# Reading an antibody interface on a Streptomyces glyoxalase-family protein

The surface this antibody covers is made of loops and short stretches of strand, with aromatic and aliphatic side chains lying among charged ones. It belongs to a Glyoxalase/Bleomycin resistance protein/Dioxygenase superfamily protein from Streptomyces.

Target sequence: MPGMLRIHGTRGRPGTPSRPAPPRPTPNGCGPIAAAGAPADDRFMISGAHVVLYTRDAEADRAFLKDVVGFEHVDAGGGWLIFKLPPAEIAVHPTTGEPQHEVYLMCDDLTHTLTTLEDRGAEISRAITDQGWGLLAAVRLPSGTELPLYEPRHPTAHGDSP

Starting antibody Fv: VH: QVQLQQSGPRLVRPSQTLSLTCAISGDSISSELSYWSWIRQSPSRGLEWLGRTLYGFGWYNDYAVSVKSRITVNPDTSRNQFTLQLNSVTPEDTALYYCARAFSETLLTPNYFDYWGQGTLVTVSS VL: QSALTQPASVSGSPGQSITISCTGTSSDVGYSIYVSWYQQHPDKAPKVLLYENNKRPSGVSSRFSGSKSGNTASLTISGLQAEDQADYHCSSNSIRVPYVFGGGTKLTVL

Structure prediction before any mutation:
Amino acid sequence: MPGMLRIHGTRGRPGTPSRPAPPRPTPNGCGPIAAAGAPADDRFMISGAHVVLYTRDAEADRAFLKDVVGFEHVDAGGGWLIFKLPPAEIAVHPTTGEPQHEVYLMCDDLTHTLTTLEDRGAEISRAITDQGWGLLAAVRLPSGTELPLYEPRHPTAHGDSP
Amino acid sequence: QVQLQQSGPRLVRPSQTLSLTCAISGDSISSELSYWSWIRQSPSRGLEWLGRTLYGFGWYNDYAVSVKSRITVNPDTSRNQFTLQLNSVTPEDTALYYCARAFSETLLTPNYFDYWGQGTLVTVSS
Amino acid sequence: QSALTQPASVSGSPGQSITISCTGTSSDVGYSIYVSWYQQHPDKAPKVLLYENNKRPSGVSSRFSGSKSGNTASLTISGLQAEDQADYHCSSNSIRVPYVFGGGTKLTVL
């Protein structure tokens, strides 16, 4: 099972702060209490995650995510790319060491994903291992840090479509 | 602080089933950072990993190809132990058998055997 | 036959440094594969000395160090002592199997 997702703080960084759910309008103008017949406001108090990878070579790592991994992105200004992630999940795992957060990129076929990344110039820093609950590997970013990849063999939070 | 205590018969006849038990104290068999293995040692083969059981979203098992058709490793959470069953043994299965915990510091890092049982010399002969 | 090749024996005198090699294929010892080392005294279970090529668990002397280059991992014991006389085994988390062991090296302290 992957480690914990790093949740980006909001102090002056690009990204969105948590937004509280707005009160629903009421048919007769009463305050924030939702009224019968008004549209349901099912917005959860957290609307997304902004994952930050701190690196010694941000331009090279951005190029890797753009050109080798192939994430869609927007430019927040001056080459500050913000990448679109597929749906994400958070898991909590015990540790005997220092608490930390990790990001594992999930895929449906780790062997194929690694072959594709390698063909695009990625370096495999950790070979595939089978942990029973999933397949794990890692590629090395141009900055030298590792980006883990994971093929789950267990139910995922987004795997059950209504 | 983790201790692994082995038990089981030391003499097994050819074609029978070798059964060993490893009792765990100081850790839980369902710990998600721990992998529970059986390893044997003989003069001709050295140390040989046989199989493991582990818990993560359920129980998983892996077995060495050389014994995969004959081996079962079972966890027993109520007794905090795990067992080895090796079917259809021959004299070539004569060895010193160990249970061992493989430990990972994180899910990504390779695990290693940090605690071992005391060993059980099992002889397969008529 | 072991997938990892170690010398059958090595020897050294007290105070010297010795190195034990562990060689395999790229699938068993290559760049993306990590190696562990175990010490085994007679009639005792193995005891881990190093993991992830060169990391020491708590309680293991800094006289034990590890390295890896190409498809060869090495265990170095500096300041050799009489109690270092034992068998030494390498192991890796191979691509093909969860764990593969070397054939073992008998260290004699002269």
């Amino acid at each position: 099972m992957p480690g914990m997702l790093r949740i980006h703080g909001t102090r002056g960084r690009p990204g969105t702060p948590s937004r509280p759910a707005p009160p629903r309008p009421t048919p007769n103008g009463c305050g924030p209490i939702a009224a019968a017949g008004a549209p349901a406001d099912d917005r959860f108090m957290i609307s997304g995650a902004h994952v930050v990878l701190y690196t010694r070579d941000a331009e090279a790592d951005r190029a890797f995510l753009k050109d080798v991994v192939g994430f869609e992105h927007v430019d927040a200004g001056g080459g500050w790319l913000i990448f679109k992630l597929p749906p994400a999940e958070i898991a909590v795992h015990p540790t005997t060491g220092e608490p930390q957060h990790e990001v594992y990129l999930m895929c449906d076929d780790l062997t194929h994903t690694l072959t594709t990344l390698e063909d695009r110039g990625a370096e495999i820093s950790r070979a595939i291992t089978d942990q029973g609950w999933g397949l794990l590997a890692a590629v090395r970013l141009p900055s030298g840090t590792e980006l883990p990849l994971y093929e789950p063999r267990h139910p995922t939070a987004h795997g059950d479509s209504p | 602080q983790v201790q692994l205590q082995q038990s089981g018969p030391r003499l097994v006849r050819p074609s029978q089933t070798l059964s060993l038990t490893c009792a765990i104290s100081g850790d839980s068999i369902s710990s998600e950072l721990s992998y529970w293995s059986w390893i044997r040692q003989s003069p001709s083969r050295g140390l040989e990993w046989l199989g493991r059981t582990l818990y993560g979203f359920g129980w998983y098992n892996d077995y060495a190809v050389s014994v995969k058709s004959r081996i079962t490793v079972n966890p027993d959470t109520s007794r905090n132990q795990f067992t080895l069953q090796l079917n259809s043994v021959t004299p070539e299965d004569t060895a010193l058998y160990y249970c061992a915990r493989a430990f990972s510091e994180t899910l990504l890092t390779p695990n290693y055997f940090d605690y071992w049982g005391q060993g059980t010399l099992v002889t397969v002969s008529s | 036959q072991s997938a990892l090749t170690q010398p059958a024996s090595v020897s050294g005198s007290p105070g010297q440094s010795i190195t034990i090699s562990c060689t395999g294929t790229s699938s068993d010892v290559g760049y993306s594969i990590y190696v562990s080392w175990y010490q085994q005294h007679p009639d005792k279970a193995p005891k881990v000395l190093l993991y992830e090529n060169n990391k020491r668990p708590s309680g293991v002397s800094s006289r034990f160090s590890g390295s890896k280059s190409g498809n060869t991992a090495s265990l170095t014991i500096s300041g050799l002592q009489a109690e270092d006389q034992a068998d030494y085994h390498c192991s890796s988390n191979s691509i093909r199997v969860p764990y593969v062991f070397g054939g073992g090296t008998k260290l004699t302290v002269l």

All structures and binding outcomes here are computed, and none is measured. HC and LC mark the antibody's heavy and light chains, and residues without either label belong to the target. Numbering is sequential along each chain. Each variant is built on and compared with the template, the best design so far.

## The light-chain edge

LC Tyr31 lies against Glu123 and hydrogen-bonds to it and Arg140, while LC Ile95 grazes Ile128. What follows from LC Y31F with LC I95M?

Predicted affinity is lower. No reliable pose emerges, so contacts cannot show which substitution is responsible.

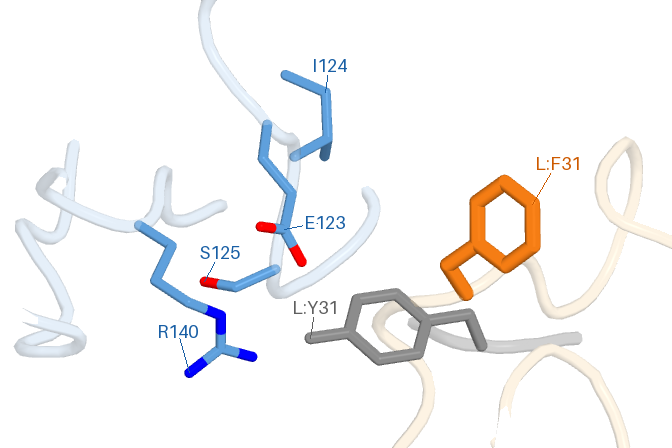
LC Y31F is shown near Glu123 and Arg140, with the old side chain gray, the new one orange and target residues blue. Only one of the repeated predictions is pictured each time, with dashes for its possible hydrogen bonds; the text goes by what most predictions agree on, which may be fewer bonds.

What does LC Y31F do alone, facing the same Glu123 and Arg140?

It too is predicted to weaken binding, with an uncertain pose. Phenylalanine keeps the ring but lacks the hydroxyl, suggesting that the hydrogen bonds matter in this template.

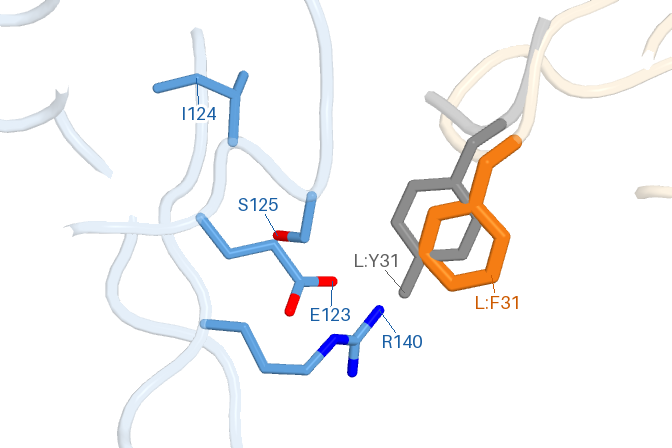
LC Y31F is laid onto the earlier pose beside Glu123 and Arg140.

## The heavy-chain loops

HC Leu108 nestles against Tyr104, Arg126 and Pro148, and its backbone hydrogen-bonds to Tyr104. How does HC L108E fare?

The variant is predicted to bind far worse and cannot be placed with confidence. Burying a carboxylate where leucine fits probably carries a high cost in lost hydration.

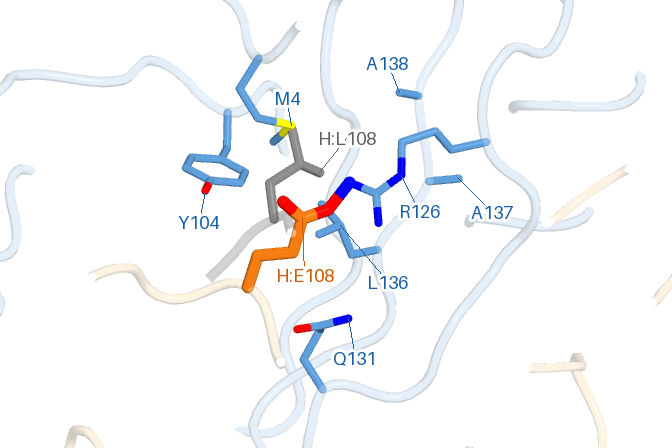
HC L108E is shown among Tyr104, Arg126 and Leu136.

HC Phe57 rests on His154. What is the effect of HC F57Y?

Predicted affinity is about the same. Tyrosine also rests on His154, so the shared ring appears sufficient. The template keeps phenylalanine.

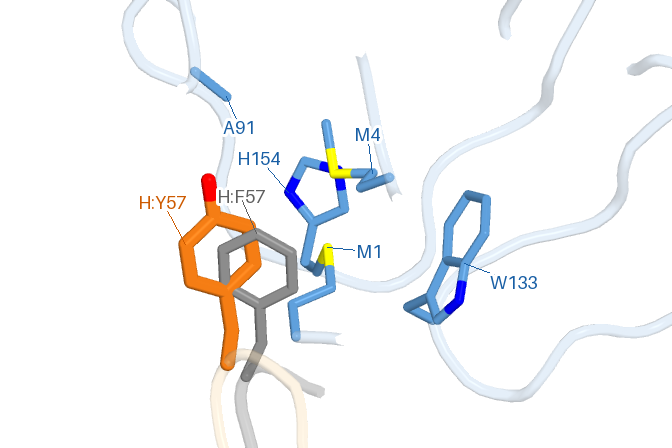
HC F57Y is shown with Trp133 and His154.

HC Leu33 contacts His93, and HC Tyr35 hydrogen-bonds to Gln131. What happens with HC L33R and HC Y35E together?

The pair is expected to reduce affinity sharply, and yields no dependable pose. The new charges may be poorly accommodated, though neither can be singled out.

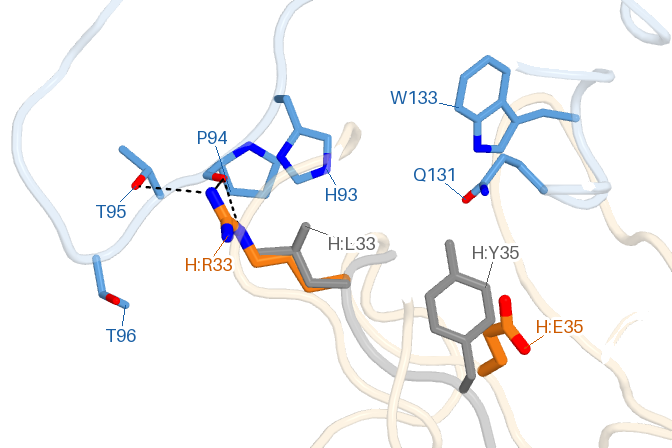
HC L33R and HC Y35E are shown near His93, Gln131 and Trp133.

HC Glu32 only brushes His93 and Pro94. Does HC E32H matter?

Predicted binding hardly changes. Histidine settles against both residues, and HC Leu107 gains contact with Tyr104, but extra contact need not bring a net benefit. The substitution is not kept.

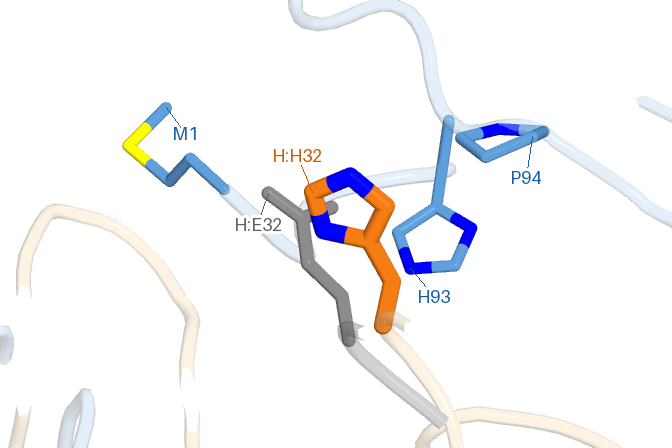
HC E32H is shown beside His93 and Pro94.

HC Thr106 scarcely reaches Gln100 and Glu102. What does HC T106R do?

It is predicted to strengthen binding, and this variant becomes the template. Arginine lies against Glu102 and forms a salt bridge with it, so its reach and positive charge likely explain the gain. Nearby loops also add contacts with His93, Thr95 and Trp133.

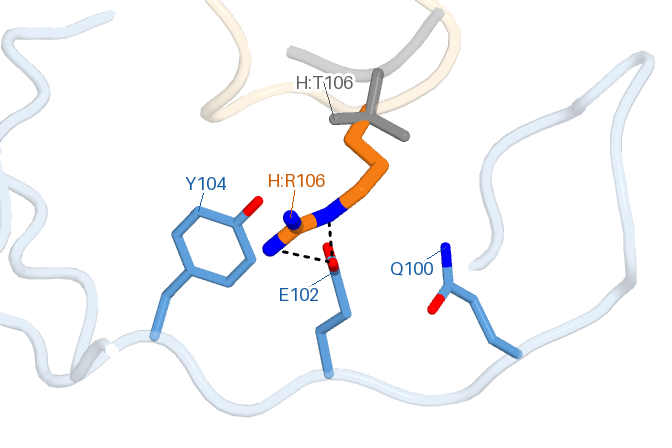
HC T106R is shown with Gln100, Glu102 and Tyr104.

## The light chain around Ala127

LC Ile33 lightly touches Ala127, and LC Ser94 has no lasting target contact. What comes of LC I33M with LC S94Y?

This variant is predicted to bind worse. Neither new side chain engages the target steadily, LC Tyr31 loses its hydrogen bond to Glu123, and heavy-chain contacts with Thr95 and Trp133 lapse. The effect may be indirect, through altered loop packing.

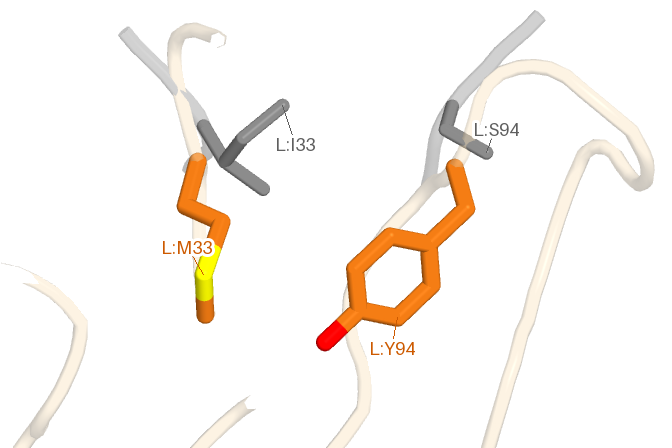
LC I33M and LC S94Y are shown with the old binder laid onto the new pose and no target residue close enough to draw.

LC Ser32 lies along Ile124 to Ala127, with a backbone-to-backbone hydrogen bond to Ala127. How does LC S32G compare?

Predicted affinity is essentially unchanged. Glycine gives up the packing but retains the hydrogen bond, which needs no side chain and may be the more important interaction. Serine stays in the template.

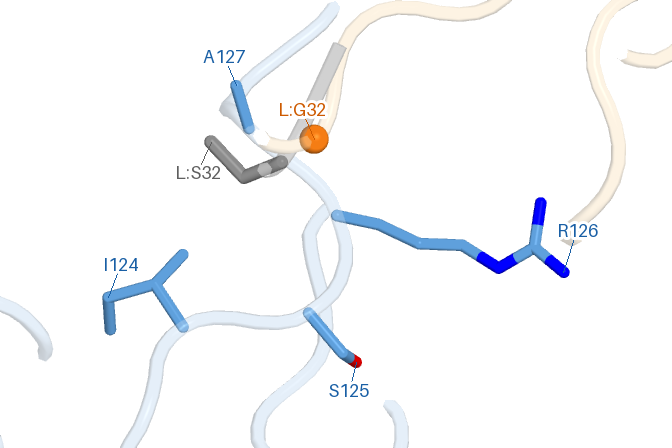
LC S32G is shown alongside Ile124, Ser125, Arg126 and Ala127.

## Around Glu102, Tyr104 and Trp133

HC Leu33 now contacts His93, Pro94 and Thr95, while HC Leu107 meets His93, Tyr104 and Trp133. What results from HC L33S with HC L107W?

Together they are expected to enhance affinity, and both enter the template. Serine only skims His93, but tryptophan fits against Tyr104, Trp133, Leu136 and Tyr150. Its broad ring plausibly fills this largely aromatic patch better, although neither substitution is tested alone.

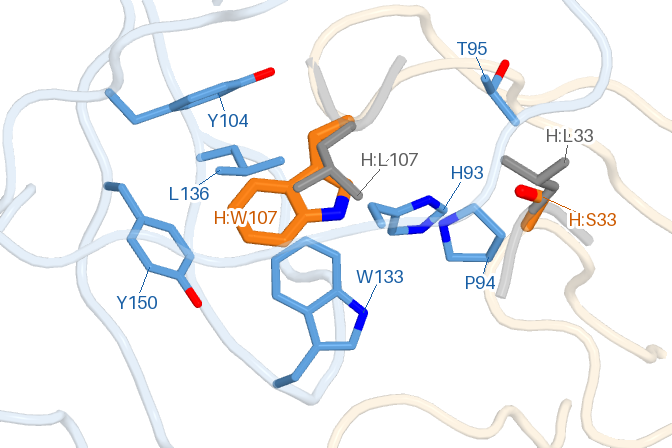
HC L33S and HC L107W are shown with His93, Tyr104, Trp133, Leu136 and Tyr150.

HC Leu54 grazes Gln131 and Trp133, while HC Arg106 hydrogen-bonds to Gln100 and pairs with Glu102. What about HC L54I with HC R106G?

Predicted affinity is much lower, and no trustworthy pose is found. Glycine cannot form the salt bridge and may loosen the loop, though the isoleucine could also contribute.

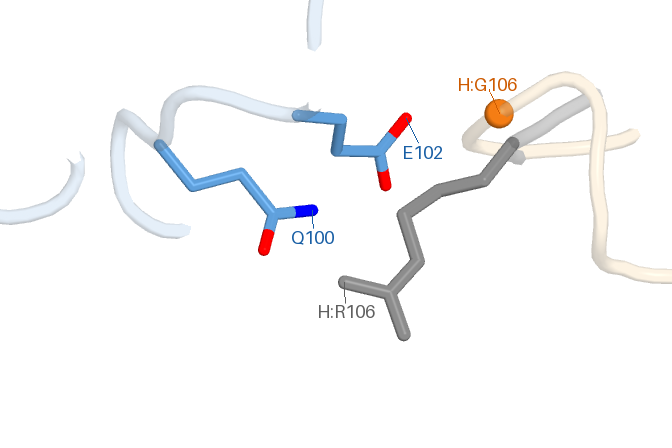
HC R106G is shown near Gln100 and Glu102.

Starting from those same contacts, how do HC L54G and HC R106S fare?

They are predicted to weaken binding. Glycine makes no steady contact, and serine just reaches Gln100, Glu102 and Tyr104. HC Tyr35 gains hydrogen bonds, but HC Trp107 loses Leu136 and LC Tyr31 loses its bond to Arg140. The missing salt bridge is a plausible cause shared with the previous variant.

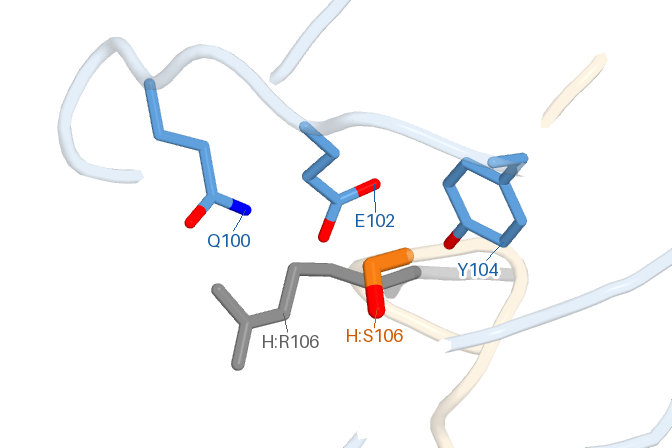
HC R106S is shown with Gln100, Glu102 and Tyr104.

HC Arg52 hydrogen-bonds to the backbone of Asp130. What does HC R52N do?

A large drop in affinity is predicted, with no reliable pose. Asparagine is probably too short to make that bond. It also removes a positive charge that may ease repulsion between HC Asp62 and the target's Asp130.

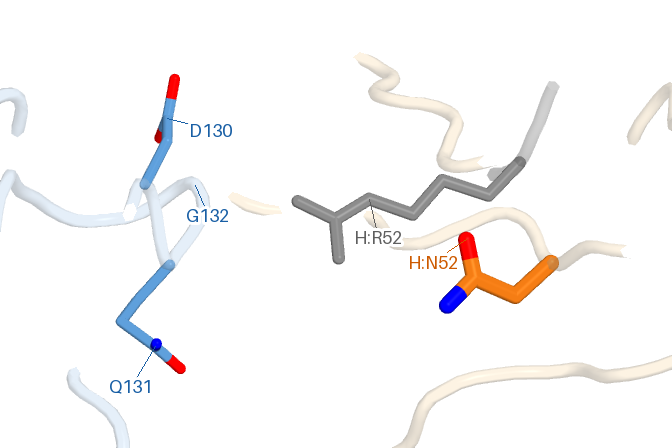
HC R52N is shown beside Asp130, Gln131 and Gly132.

HC Gly56 makes slight contact with Trp133, as HC Pro110 does with Arg126. What follows from HC G56I with HC P110V?

Predicted affinity is higher, and both are carried forward. Isoleucine presses against Trp133, while valine remains marginal at Arg126. HC Glu32 gains a backbone hydrogen bond to His93 and HC Tyr35 a bond to Trp133, though some contacts elsewhere lapse, including that of LC Tyr31 with Arg140. Covering Trp133 may help, but so may replacing a rigid proline.

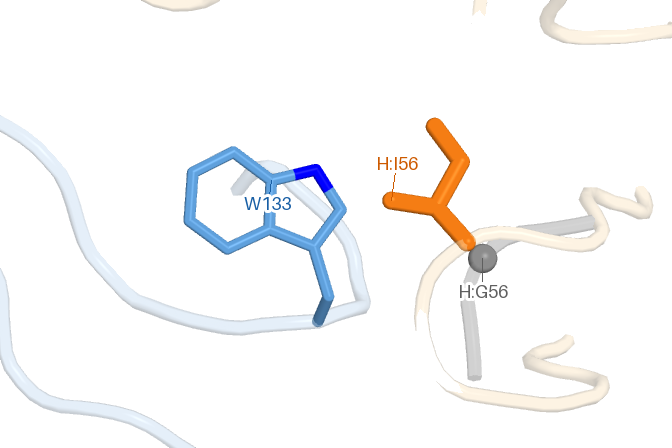
HC G56I is shown with Trp133.

HC Ile56 sits on Trp133, and LC Tyr31 still touches and hydrogen-bonds to Glu123. How do HC I56M and LC Y31K compare?

The variant is predicted to bind about equally well, and the template stands. Methionine keeps Trp133 and reaches Met1, while lysine only brushes Glu123. LC Tyr31 thus seems replaceable here, perhaps because its Arg140 bond is already gone or because methionine compensates.

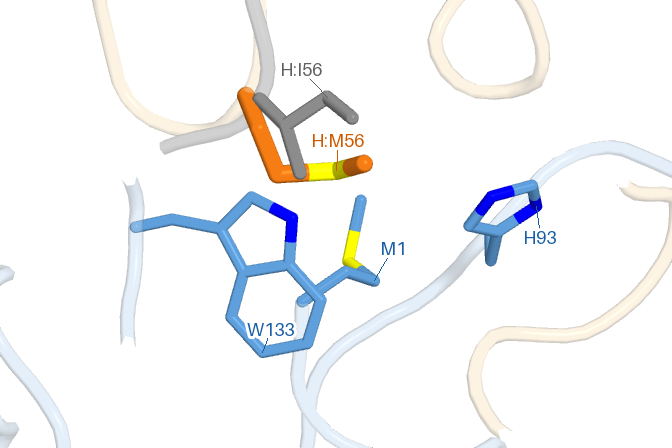
HC I56M is shown near Met1, His93 and Trp133.

HC Trp107 contacts His93, Tyr104, Trp133 and Tyr150. HC Leu108 is surrounded by Tyr104, Arg126, Leu136, Ala138, Glu146 and Pro148. What happens with HC W107V and HC L108R?

The pair is expected to reduce affinity greatly. Arginine forms salt bridges with Glu102 and Glu146 and keeps the backbone hydrogen bonds, but loses packing that includes Leu136 and Ala138. Valine misses Tyr150, and the salt bridge from LC Glu52 to Arg126 disappears. New charge pairs apparently cannot make up for the lost fit.

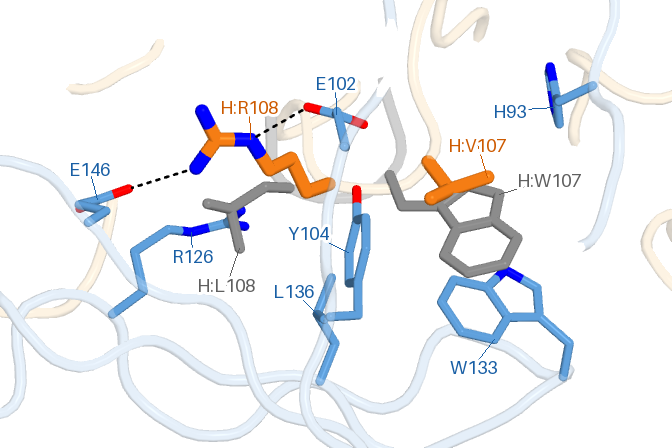
HC W107V and HC L108R are shown among Glu102, Tyr104, Trp133 and Glu146.

HC Glu32 has a backbone hydrogen bond to His93 and touches Pro94, while HC Ile56 covers Trp133. What is the effect of HC E32I with HC I56Y?

Predicted binding is weaker, so neither is kept. The pose shifts, HC Ile32 has no steady contact, and HC Tyr56 meets Trp133 and His154 as HC Phe57 loses Trp133. Crowding by the new ring or loss of the His93 bond could be responsible.

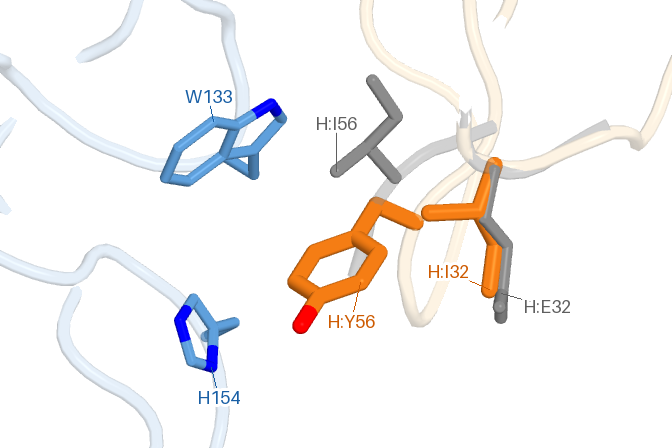
HC E32I and HC I56Y are shown with Trp133 and His154, the old binder laid onto the new pose.

## The whole interface

The best design overall carries HC L33S, G56I, T106R, L107W and P110V. It is predicted to bind far better than the start, with moderate confidence in the modelled interface.

Final sequence: VH: QVQLQQSGPRLVRPSQTLSLTCAISGDSISSESSYWSWIRQSPSRGLEWLGRTLYIFGWYNDYAVSVKSRITVNPDTSRNQFTLQLNSVTPEDTALYYCARAFSERWLTVNYFDYWGQGTLVTVSS VL: QSALTQPASVSGSPGQSITISCTGTSSDVGYSIYVSWYQQHPDKAPKVLLYENNKRPSGVSSRFSGSKSGNTASLTISGLQAEDQADYHCSSNSIRVPYVFGGGTKLTVL

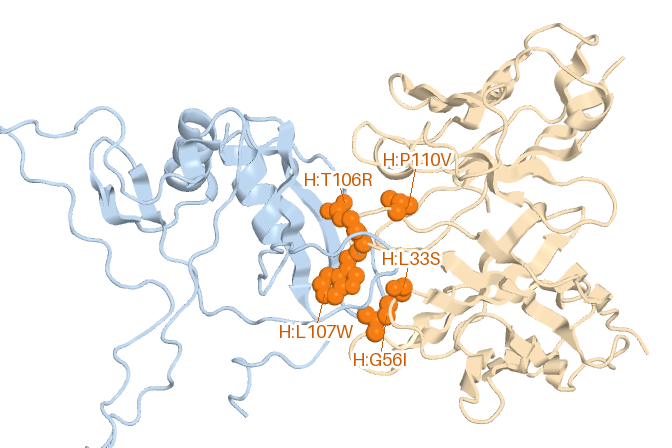
The final complex is shown with the target pale blue, the binder pale orange and side chains that differ from the start as orange spheres.

The predictions favor an interface centred on the third heavy-chain loop: arginine at HC 106 for Glu102, a large aromatic at HC 107 for the patch around Tyr104 and Tyr150, and leucine at HC 108. Around it, they favor arginine at HC 52 for the Asp130 backbone, isoleucine or methionine at HC 56 for Trp133, an aromatic ring at HC 57 and a hydrogen-bonding tyrosine at HC 35. The preferences at HC 35, 56 and 107 rest on paired substitutions and are less certain. On the light chain, tyrosine is preferred to phenylalanine at LC 31, and either serine or glycine preserves the backbone bond at LC 32.

The predictions argue against charge at HC 108, charging HC 33 and 35 together, and shortening either arginine. Enlarging side chains that make little target contact also calls for care, since it may disturb contacts elsewhere.